# A helical minibinder against a bacterial NIPSNAP domain-containing protein

Target, possibly one domain of the full protein: MGSQFFLVHHYVKPGMAGQWWQKTGELMSDQSAMGKYVQDCMNLGFYNHSFMPVAQEGPMFCVWEAKEGISEADFQDFIDGPMGPNWGMSALNNNISKINLELTGGQAPYERKL

Starting binder, 66 residues: SEEARRLLRQIKELAGRAIATTDPRERQDLLIAAMALSFNVFQEVGDPEVLAEVGAALKRAIEASQ

This is the structural model for those sequences.
């Protein structure tokens, strides 16, 4: 048993890419704000391991870790909610897939942080 | 770490190219690339000095684009 991993497929809503990338740049250029975001997510039981944008208009992919005991429904609520990567705007539709570690021989895709 | 420092150098290069270019589309693409790499560094590196340097590089490039 241990933390779980989710693949997130982010779809950028029509017309929202500019605002989303602008807000993303504001957050990432502020080291204190980004550090707080990472810490706040970890305090809730979530950790982002990777961010893989395919295009400015999307799609974008992430791998997230969720603490042991967090359900798929709880993770969906997090990723869609105010602490998720929407940055407080309704910019992304988020499709989640739980990574099945039985199919990987128990091997986590990243070193666990939670 | 050495990997974190390598990524930081790549981020600084992308940010520097974004500052230098006169093509608005190229500048946007370079800023997005720099931000994508920076996000992964923020998630994988706990070194506050590296994180501060990433933030500063992005801030300079964003401000130069205004």
């Amino acid at each position: 048993m241990g933390s779980q991993f989710f693949l997130v497929h982010h779809y950028v809503k029509p017309g929202m890419a500019g605002q989303w990338w602008q807000k993303t740049g504001e957050l990432m250029s502020d080291q204190s704000a980004m550090g707080k975001y990472v810490q706040d997510c970890m305090n809730l039981g979530f950790y982002n391991h990777s961010f893989m944008p395919v295009a400015q208009e999307g799609p974008m992919f992430c791998v997230w870790e969720a603490k042991e005991g967090i359900s798929e429904a709880d993770f969906q609520d997090f990723i869609d909610g105010p602490m998720g990567p929407n940055w407080g705007m309704s910019a992304l539709n988020n499709n989640i897939s739980k990574i099945n570690l039985e199919l990987t021989g128990g091997q986590a895709p990243y070193e666990r942080k939670l | 770490s050495e990997e974190a420092r390598r990524l930081l150098r790549q981020i600084k290069e992308l940010a520097g190219r974004a500052i230098a270019t006169t093509d608005p589309r190229e500048r946007q693409d370079l800023l997005i690339a720099a931000m994508a790499l920076s996000f992964n560094v923020f998630q994988e590196v706990g070194d506050p000095e590296v994180l501060a340097e990433v933030g500063a590089a992005l801030k300079r490039a964003i401000e130069a684009s205004q």

The site spans a helical stretch of the target (W21 to V38), a strand (Y47 to P53) and the loop residue Q56. Binder helix 2 lays I32, M35, A36, F39 and F42 over a hydrophobic surface that includes target W21, M28, M34, F51 and P53. Binder helix 3 runs past target G25, S29 and Q31.

All structures and binding changes here are computed, and none is measured in the lab. Each variant is made from the parent, the best design so far, and compared with it.

## Helix 2 and the hydrophobic surface

Relative to the parent, I32V+I62L seems to leave predicted complex formation unaffected. Binder V32, a carbon shorter than isoleucine, keeps target W21 but no longer reaches Q56. Binder L62 rests on target G25 as I62 does, while binder M35 loses G25. These conservative aliphatic swaps appear tolerated, and the starting design remains the parent.

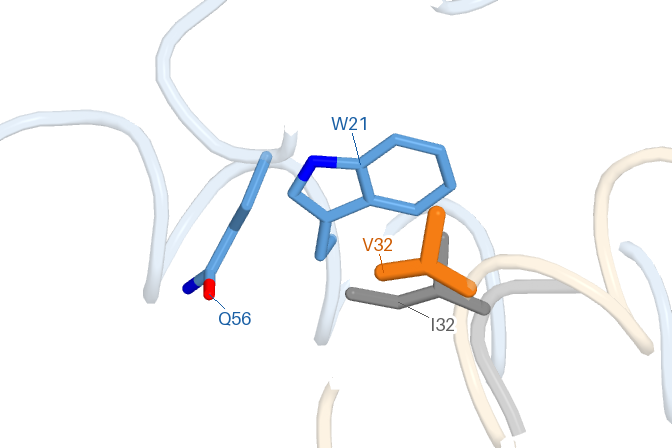
I32V near target W21 and Q56, with the old side chain gray, the new one orange and target residues blue. Throughout, dashed lines are the polar contacts of just the one model drawn; the text follows the consensus of the predictions, so the two can differ.

In the M35W+N40L+L51T variant, recognition of the target is predicted to be poorer. No reliable complex emerges, so only the old contacts can be read. Binder M35 lies against target W21, G25 and M28, N40 hydrogen-bonds to the backbone of target F51, and L51 touches target Q31. A rigid indole may not fit where methionine bends, though the other mutations could also be responsible.

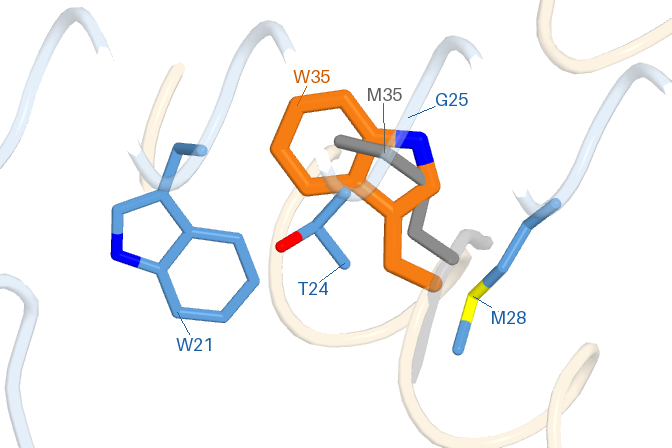
M35W with target W21, T24, G25 and M28.

With I32R+A36M+L51M, predicted binding comes out weaker than for the parent, again without a dependable placement. The mutations put a charge where binder I32 meets target W21, and a long side chain where A36 sits against target F51 and P53. Either could disturb a close nonpolar fit, and neither is separated from L51M, beside target Q31.

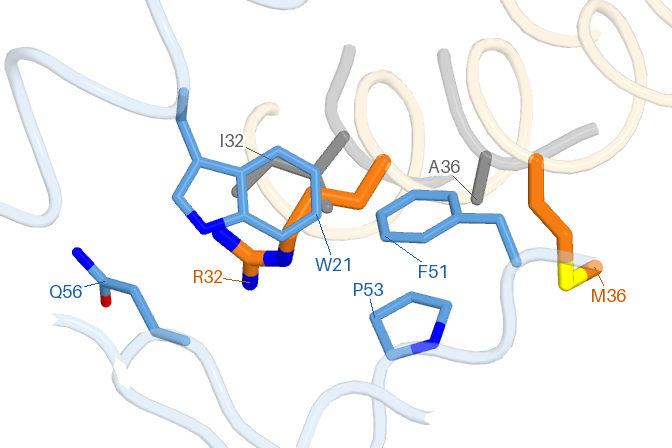
I32R and A36M with target W21, F51, P53 and Q56.

## Helix 3 and target S29 to Q31

Relative to the parent, G55A is predicted to favor complex formation. Binder G55 only grazes target M28 and S29, whereas the alanine methyl settles against S29 and Q31. Binder K59 now reaches target S29, and the backbone of P48 hydrogen-bonds to target Q31. The methyl probably fills a small gap, and alanine also stabilizes helices better than glycine. This variant becomes the parent.

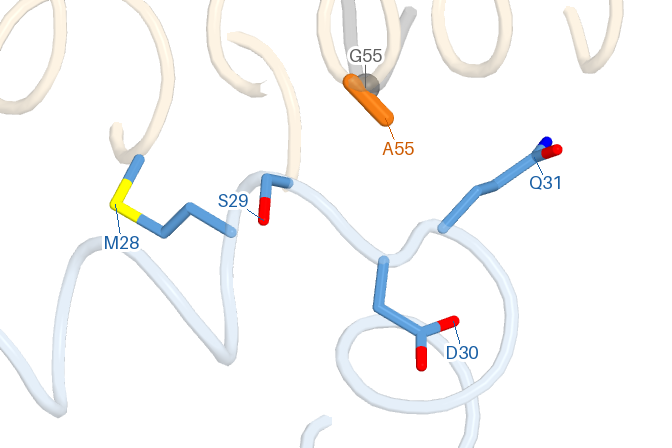
G55A with target M28, S29, D30 and Q31.

In the P48Q+L51K variant, predicted recognition is far better. Binder Q48 keeps the backbone hydrogen bond to target Q31 and adds one from its side chain, which proline cannot make. K51 lies against Q31 as leucine does, with a polar tip that may suit this neighborhood.

Helix 2 contacts shift too. Binder R25 gains a backbone hydrogen bond and side-chain contact with target Q56, plus a salt bridge to E57. Binder A36 and N40 release target F51, and F39 releases M34. The gain belongs to the pair, and both mutations are carried forward.

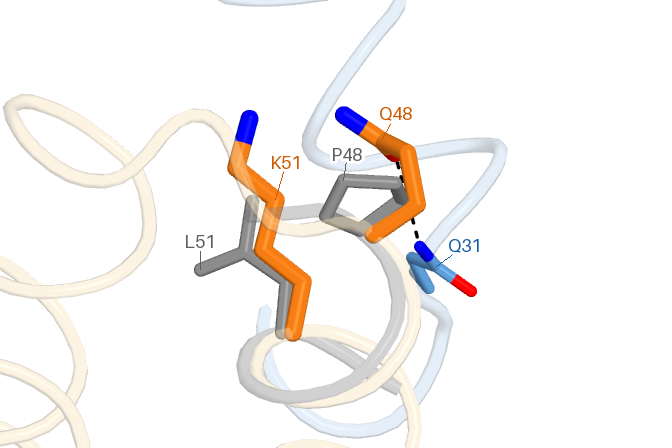
P48Q and L51K beside target Q31.

## Around the central contacts

With I32F+F42V+E44K, modelled binding comes out far weaker than for the parent. Binder F32 keeps target W21 and Q56 but trades P53 for target A55. Where binder F42 covers target M28 and M34, valine only skims M34. Position 44, marginal beside target Y47 and H49, stays marginal near H49. Binder R25 loses target Q56 and E57. Reduced cover of the methionines is a plausible cost, though not an isolated one.

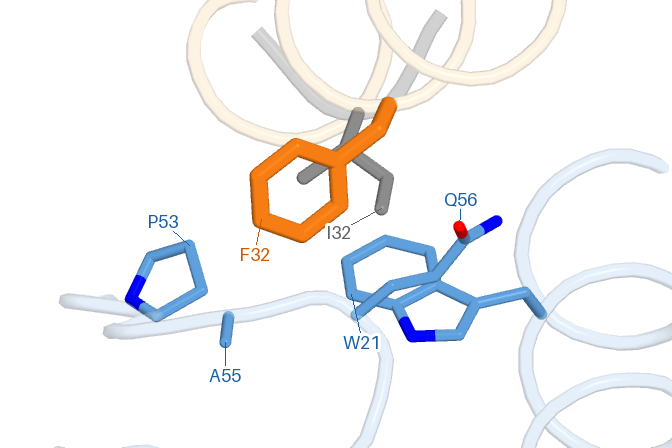
I32F with target W21, P53, A55 and Q56.

Relative to the parent, S38A+L58I seems to leave predicted complex formation unchanged. Binder S38 has no lasting contact, and alanine just brushes target M28. I58 covers target M28 and S29 as leucine does, and binder A55 picks up target D30. Binder R25 loses its side-chain contacts with target Q56 and E57 but keeps its backbone bond. Neither mutation is kept.

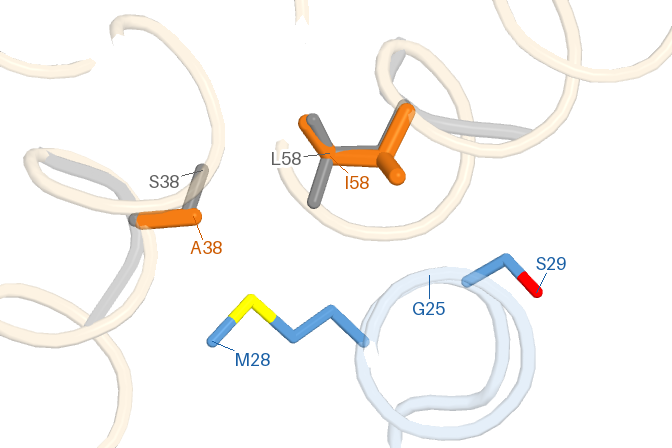
L58I and S38A with target G25, M28 and S29.

In the A52G+I62V variant, predicted recognition is intact. Binder position 52 stays at the fringe of target Q31, and V62 still rests on target G25. Isoleucine, leucine and valine all appear able to cover that glycine, which has no side chain to accommodate. The parent stands.

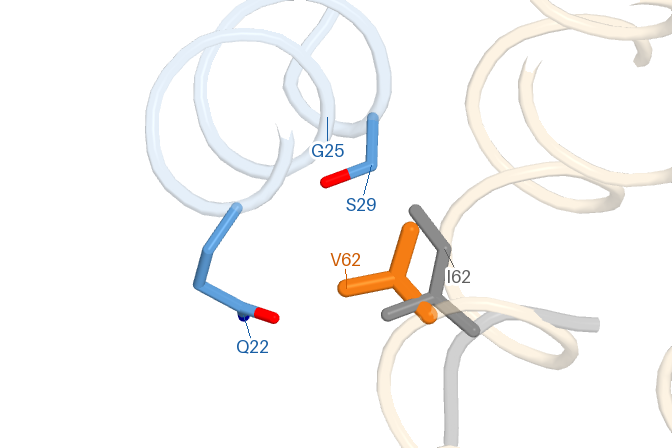
I62V with target Q22, G25 and S29.

With Q10R, computed binding comes out weaker than for the parent. The position lies on binder helix 1, and neither residue makes sustained contact with the target. Binder R25 loses its hold on target Q56 and E57, but the contacts do not explain how the mutation causes this.

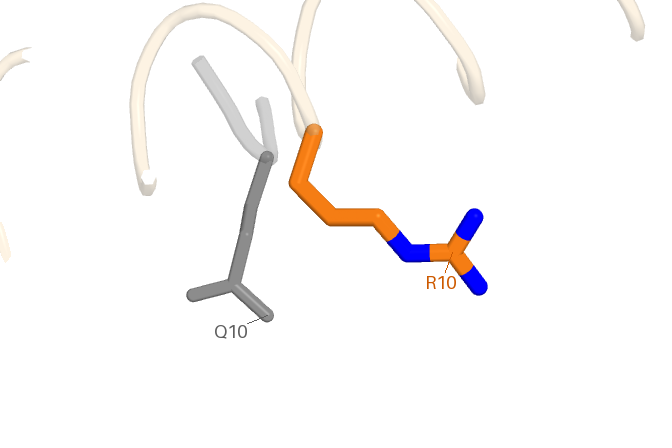
Q10R, with no target residue close enough to be drawn.

Relative to the parent, I32Y+A55I is predicted to strongly disfavor complex formation, and the binder finds no convincing position. Both mutations add bulk, at binder I32 against target W21, P53 and Q56, and at binder A55 against target S29 and Q31. A space that suits a methyl may be too tight for isoleucine, but the tyrosine could equally be at fault.

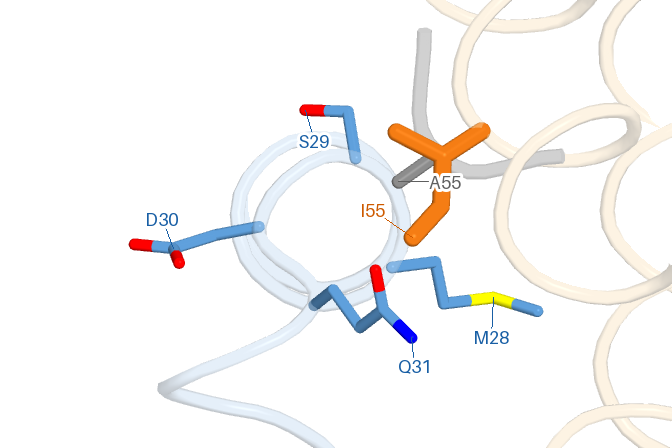
A55I with target M28, S29, D30 and Q31.

## Helix 2 and the target strand

In the F39Y+F42W variant, predicted recognition is far poorer. Binder F39 spans target M28 and the strand from N48 to F51. Tyrosine hydrogen-bonds to N48 and reaches M34 but gives up H49 and S50. Binder W42 leaves target M28 and lies on Q31, M34 and G35.

Binder A36 and N40 regain target F51, and Q43 adds a hydrogen bond to target Y47, while R25 loses target Q56 and E57. The larger rings may reseat the helix, and the new hydrogen bonds evidently do not compensate.

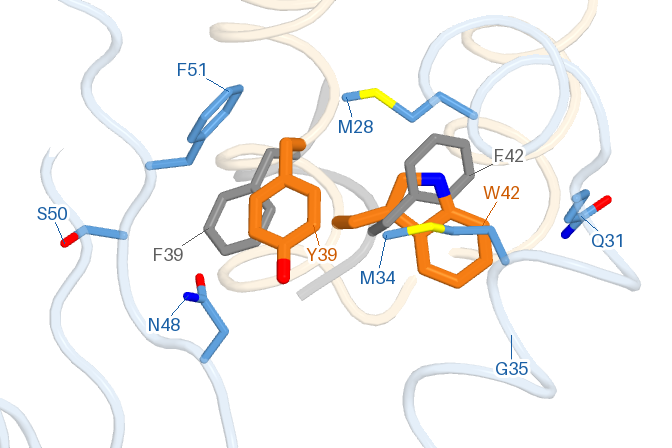
F39Y and F42W with target M28, Q31, M34, G35, N48, S50 and F51.

With D29S+I32F+F39R, predicted binding comes out far weaker than for the parent, and the binder docks elsewhere. Binder D29 hydrogen-bonds to target Q56, whereas S29 has no steady partner. Binder F32 lands on target F46, I70 and D74, and R39 meets target D77 and G81 and forms a salt bridge with D80. A charge probably fits poorly in the largely nonpolar seat of F39.

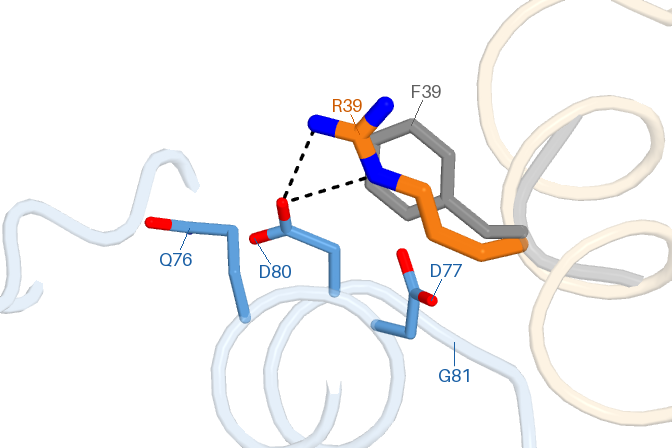
F39R with target Q76, D77, D80 and G81, the old binder laid onto the new pose.

Relative to the parent, K51R+A52V+K59A seems to strongly disfavor complex formation, with no credible complex predicted. Binder K51 and A52, both beside target Q31, become bulkier, and K59 loses the long side chain that lies on target S29. Crowding and lost contact are both possible causes.

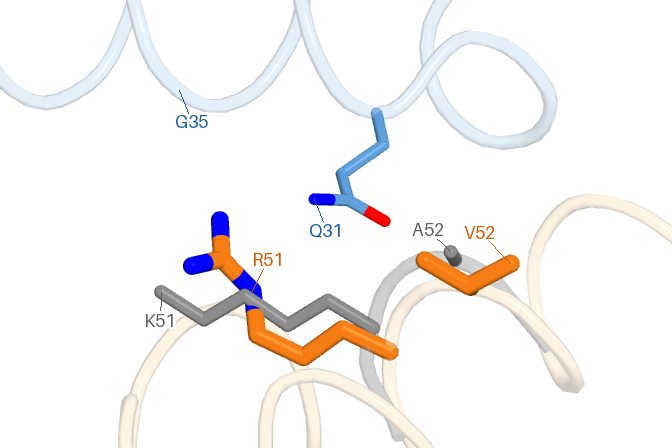
K51R and A52V with target Q31 and G35.

In the Q43A variant, recognition is predicted to be poorer. Binder Q43 touches target V38 and hydrogen-bonds to the backbone of target N48. Alanine does neither, keeping only the bond from its own backbone to target Y47. Binder R25 also detaches from target Q56 and E57. This single mutation suggests that the glutamine side chain helps anchor helix 2 to the strand.

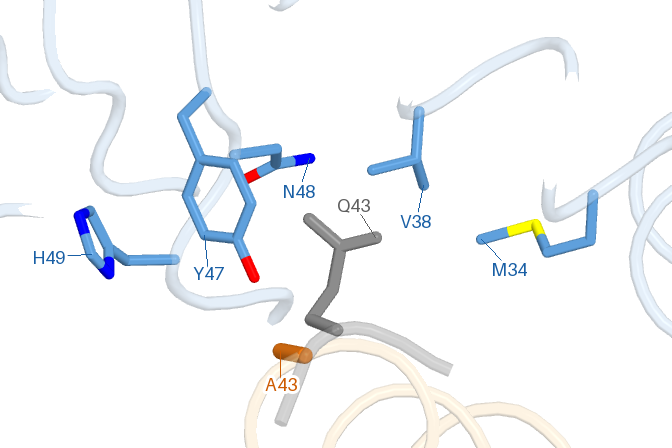
Q43A with target M34, V38, Y47, N48 and H49.

With F39R+Q48L+A55Y, modelled binding comes out far weaker than for the parent, and the binder leaves its site. Binder R39 again pairs with target D80, near D77 and G81. L48 has no lasting contact in place of the Q48 hydrogen bonds to target Q31, and Y55 moves to target P82 and M83. Both F39R variants drift to this acidic patch, which implicates the arginine without isolating it.

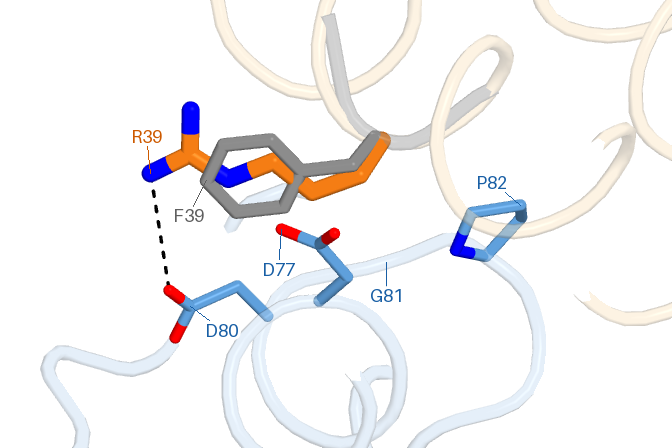
F39R with target D77, D80, G81 and P82, the old binder laid onto the new pose.

## The Q31 rim and the Q56 loop

Relative to the parent, A52G alone is predicted to leave complex formation unaffected. Either residue only skirts target Q31, and binder M35 loses target T24 at no evident cost. The methyl at 52 appears dispensable, and the parent is retained.

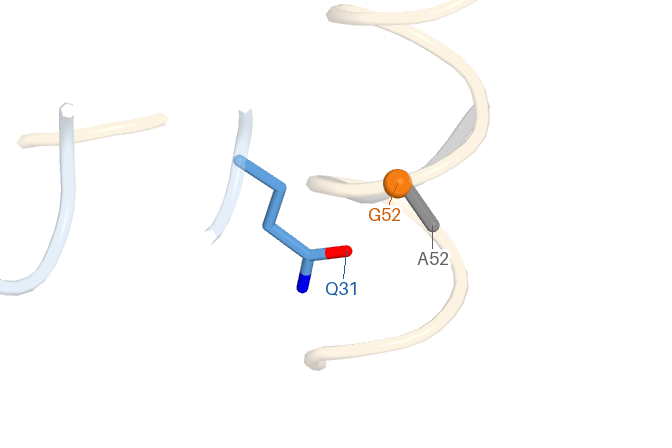
A52G beside target Q31.

In the R25Y+F39I variant, predicted recognition is far poorer, and no trustworthy arrangement is found. Tyrosine replaces the binder arginine that engages target Q56 and E57. Isoleucine replaces the ring spanning target M28 and N48 to F51. Hydrophobicity alone may not substitute for the flat shape of phenylalanine, although R25Y may share the blame.

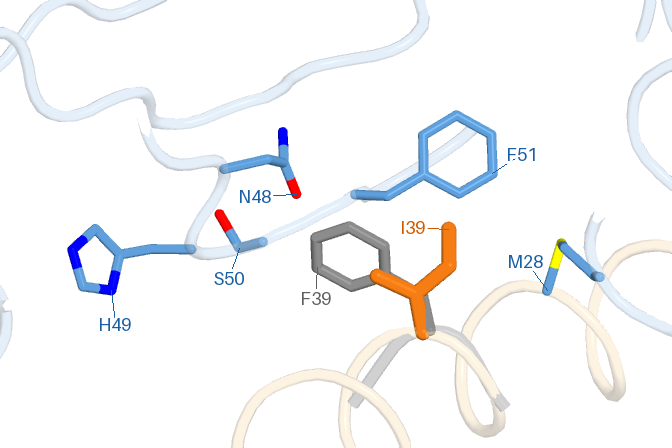
F39I with target M28, N48, H49, S50 and F51.

With R25H+Q28L+L58I, predicted binding comes out stronger than for the parent. Binder H25 keeps the backbone hydrogen bond and side-chain contact with target Q56 but has no salt bridge to E57, so that bridge appears unnecessary. Binder L28 lies against Q56 as glutamine does. I58 keeps target M28 and S29, and binder A55 again gains target D30. Since L58I makes little difference alongside S38A, the gain may come from positions 25 and 28, though neither is tested alone. This variant becomes the parent.

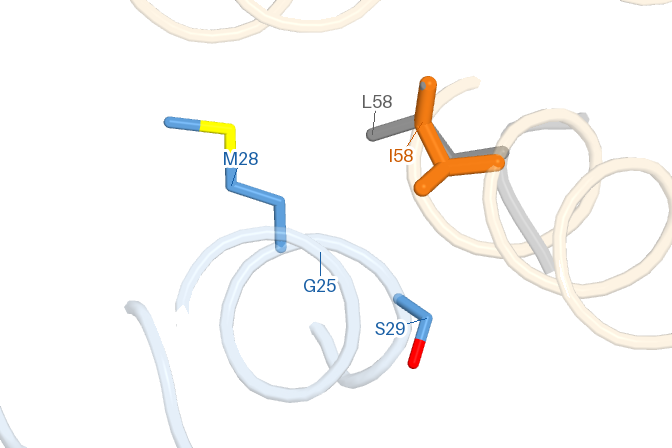
L58I with target G25, M28 and S29.

## What the target wants

The best design carries R25H+Q28L+P48Q+L51K+G55A+L58I. Its modelled interface is confident, and it is predicted to bind far better than the starting design.

Final binder: SEEARRLLRQIKELAGRAIATTDPHERLDLLIAAMALSFNVFQEVGDQEVKAEVAAAIKRAIEASQ

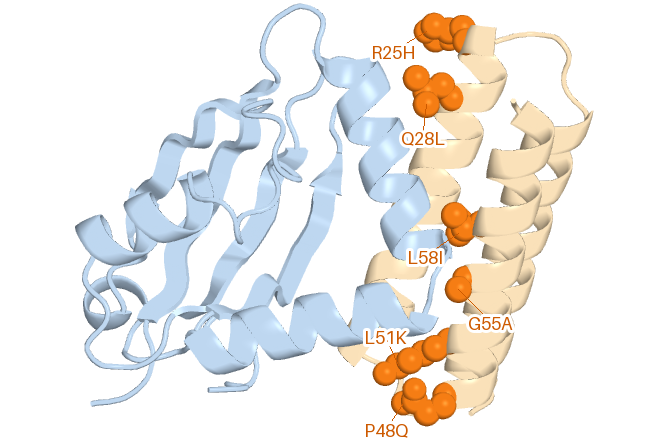
The whole final complex, with the target pale blue, the binder pale orange and side chains that differ from the start as orange spheres.

On binder helix 2, the predictions favor a medium aliphatic residue at 32 and methionine at 35 against target W21, with alanine at 36 against target P53. They favor phenylalanines at 39 and 42 over target M28, the strand and M34, and glutamine at 43 bonding to the strand. Binder H25, L28 and D29 gather around target Q56. The backbone bond from position 25 may matter, since every variant that loses it fares worse.

On binder helix 3, they favor glutamine at 48 and lysine at 51 beside target Q31, and alanine at 55 and lysine at 59 against target S29. Leucine or isoleucine serves at 58, valine, leucine or isoleucine at 62, and alanine or glycine at 52.

The predictions argue against shortening binder Q43, and against Q10R for unclear reasons. On the evidence of combined mutations only, they also discourage charge at 32 or 39, added bulk at 32, 35, 36 or 55, and replacing either central phenylalanine.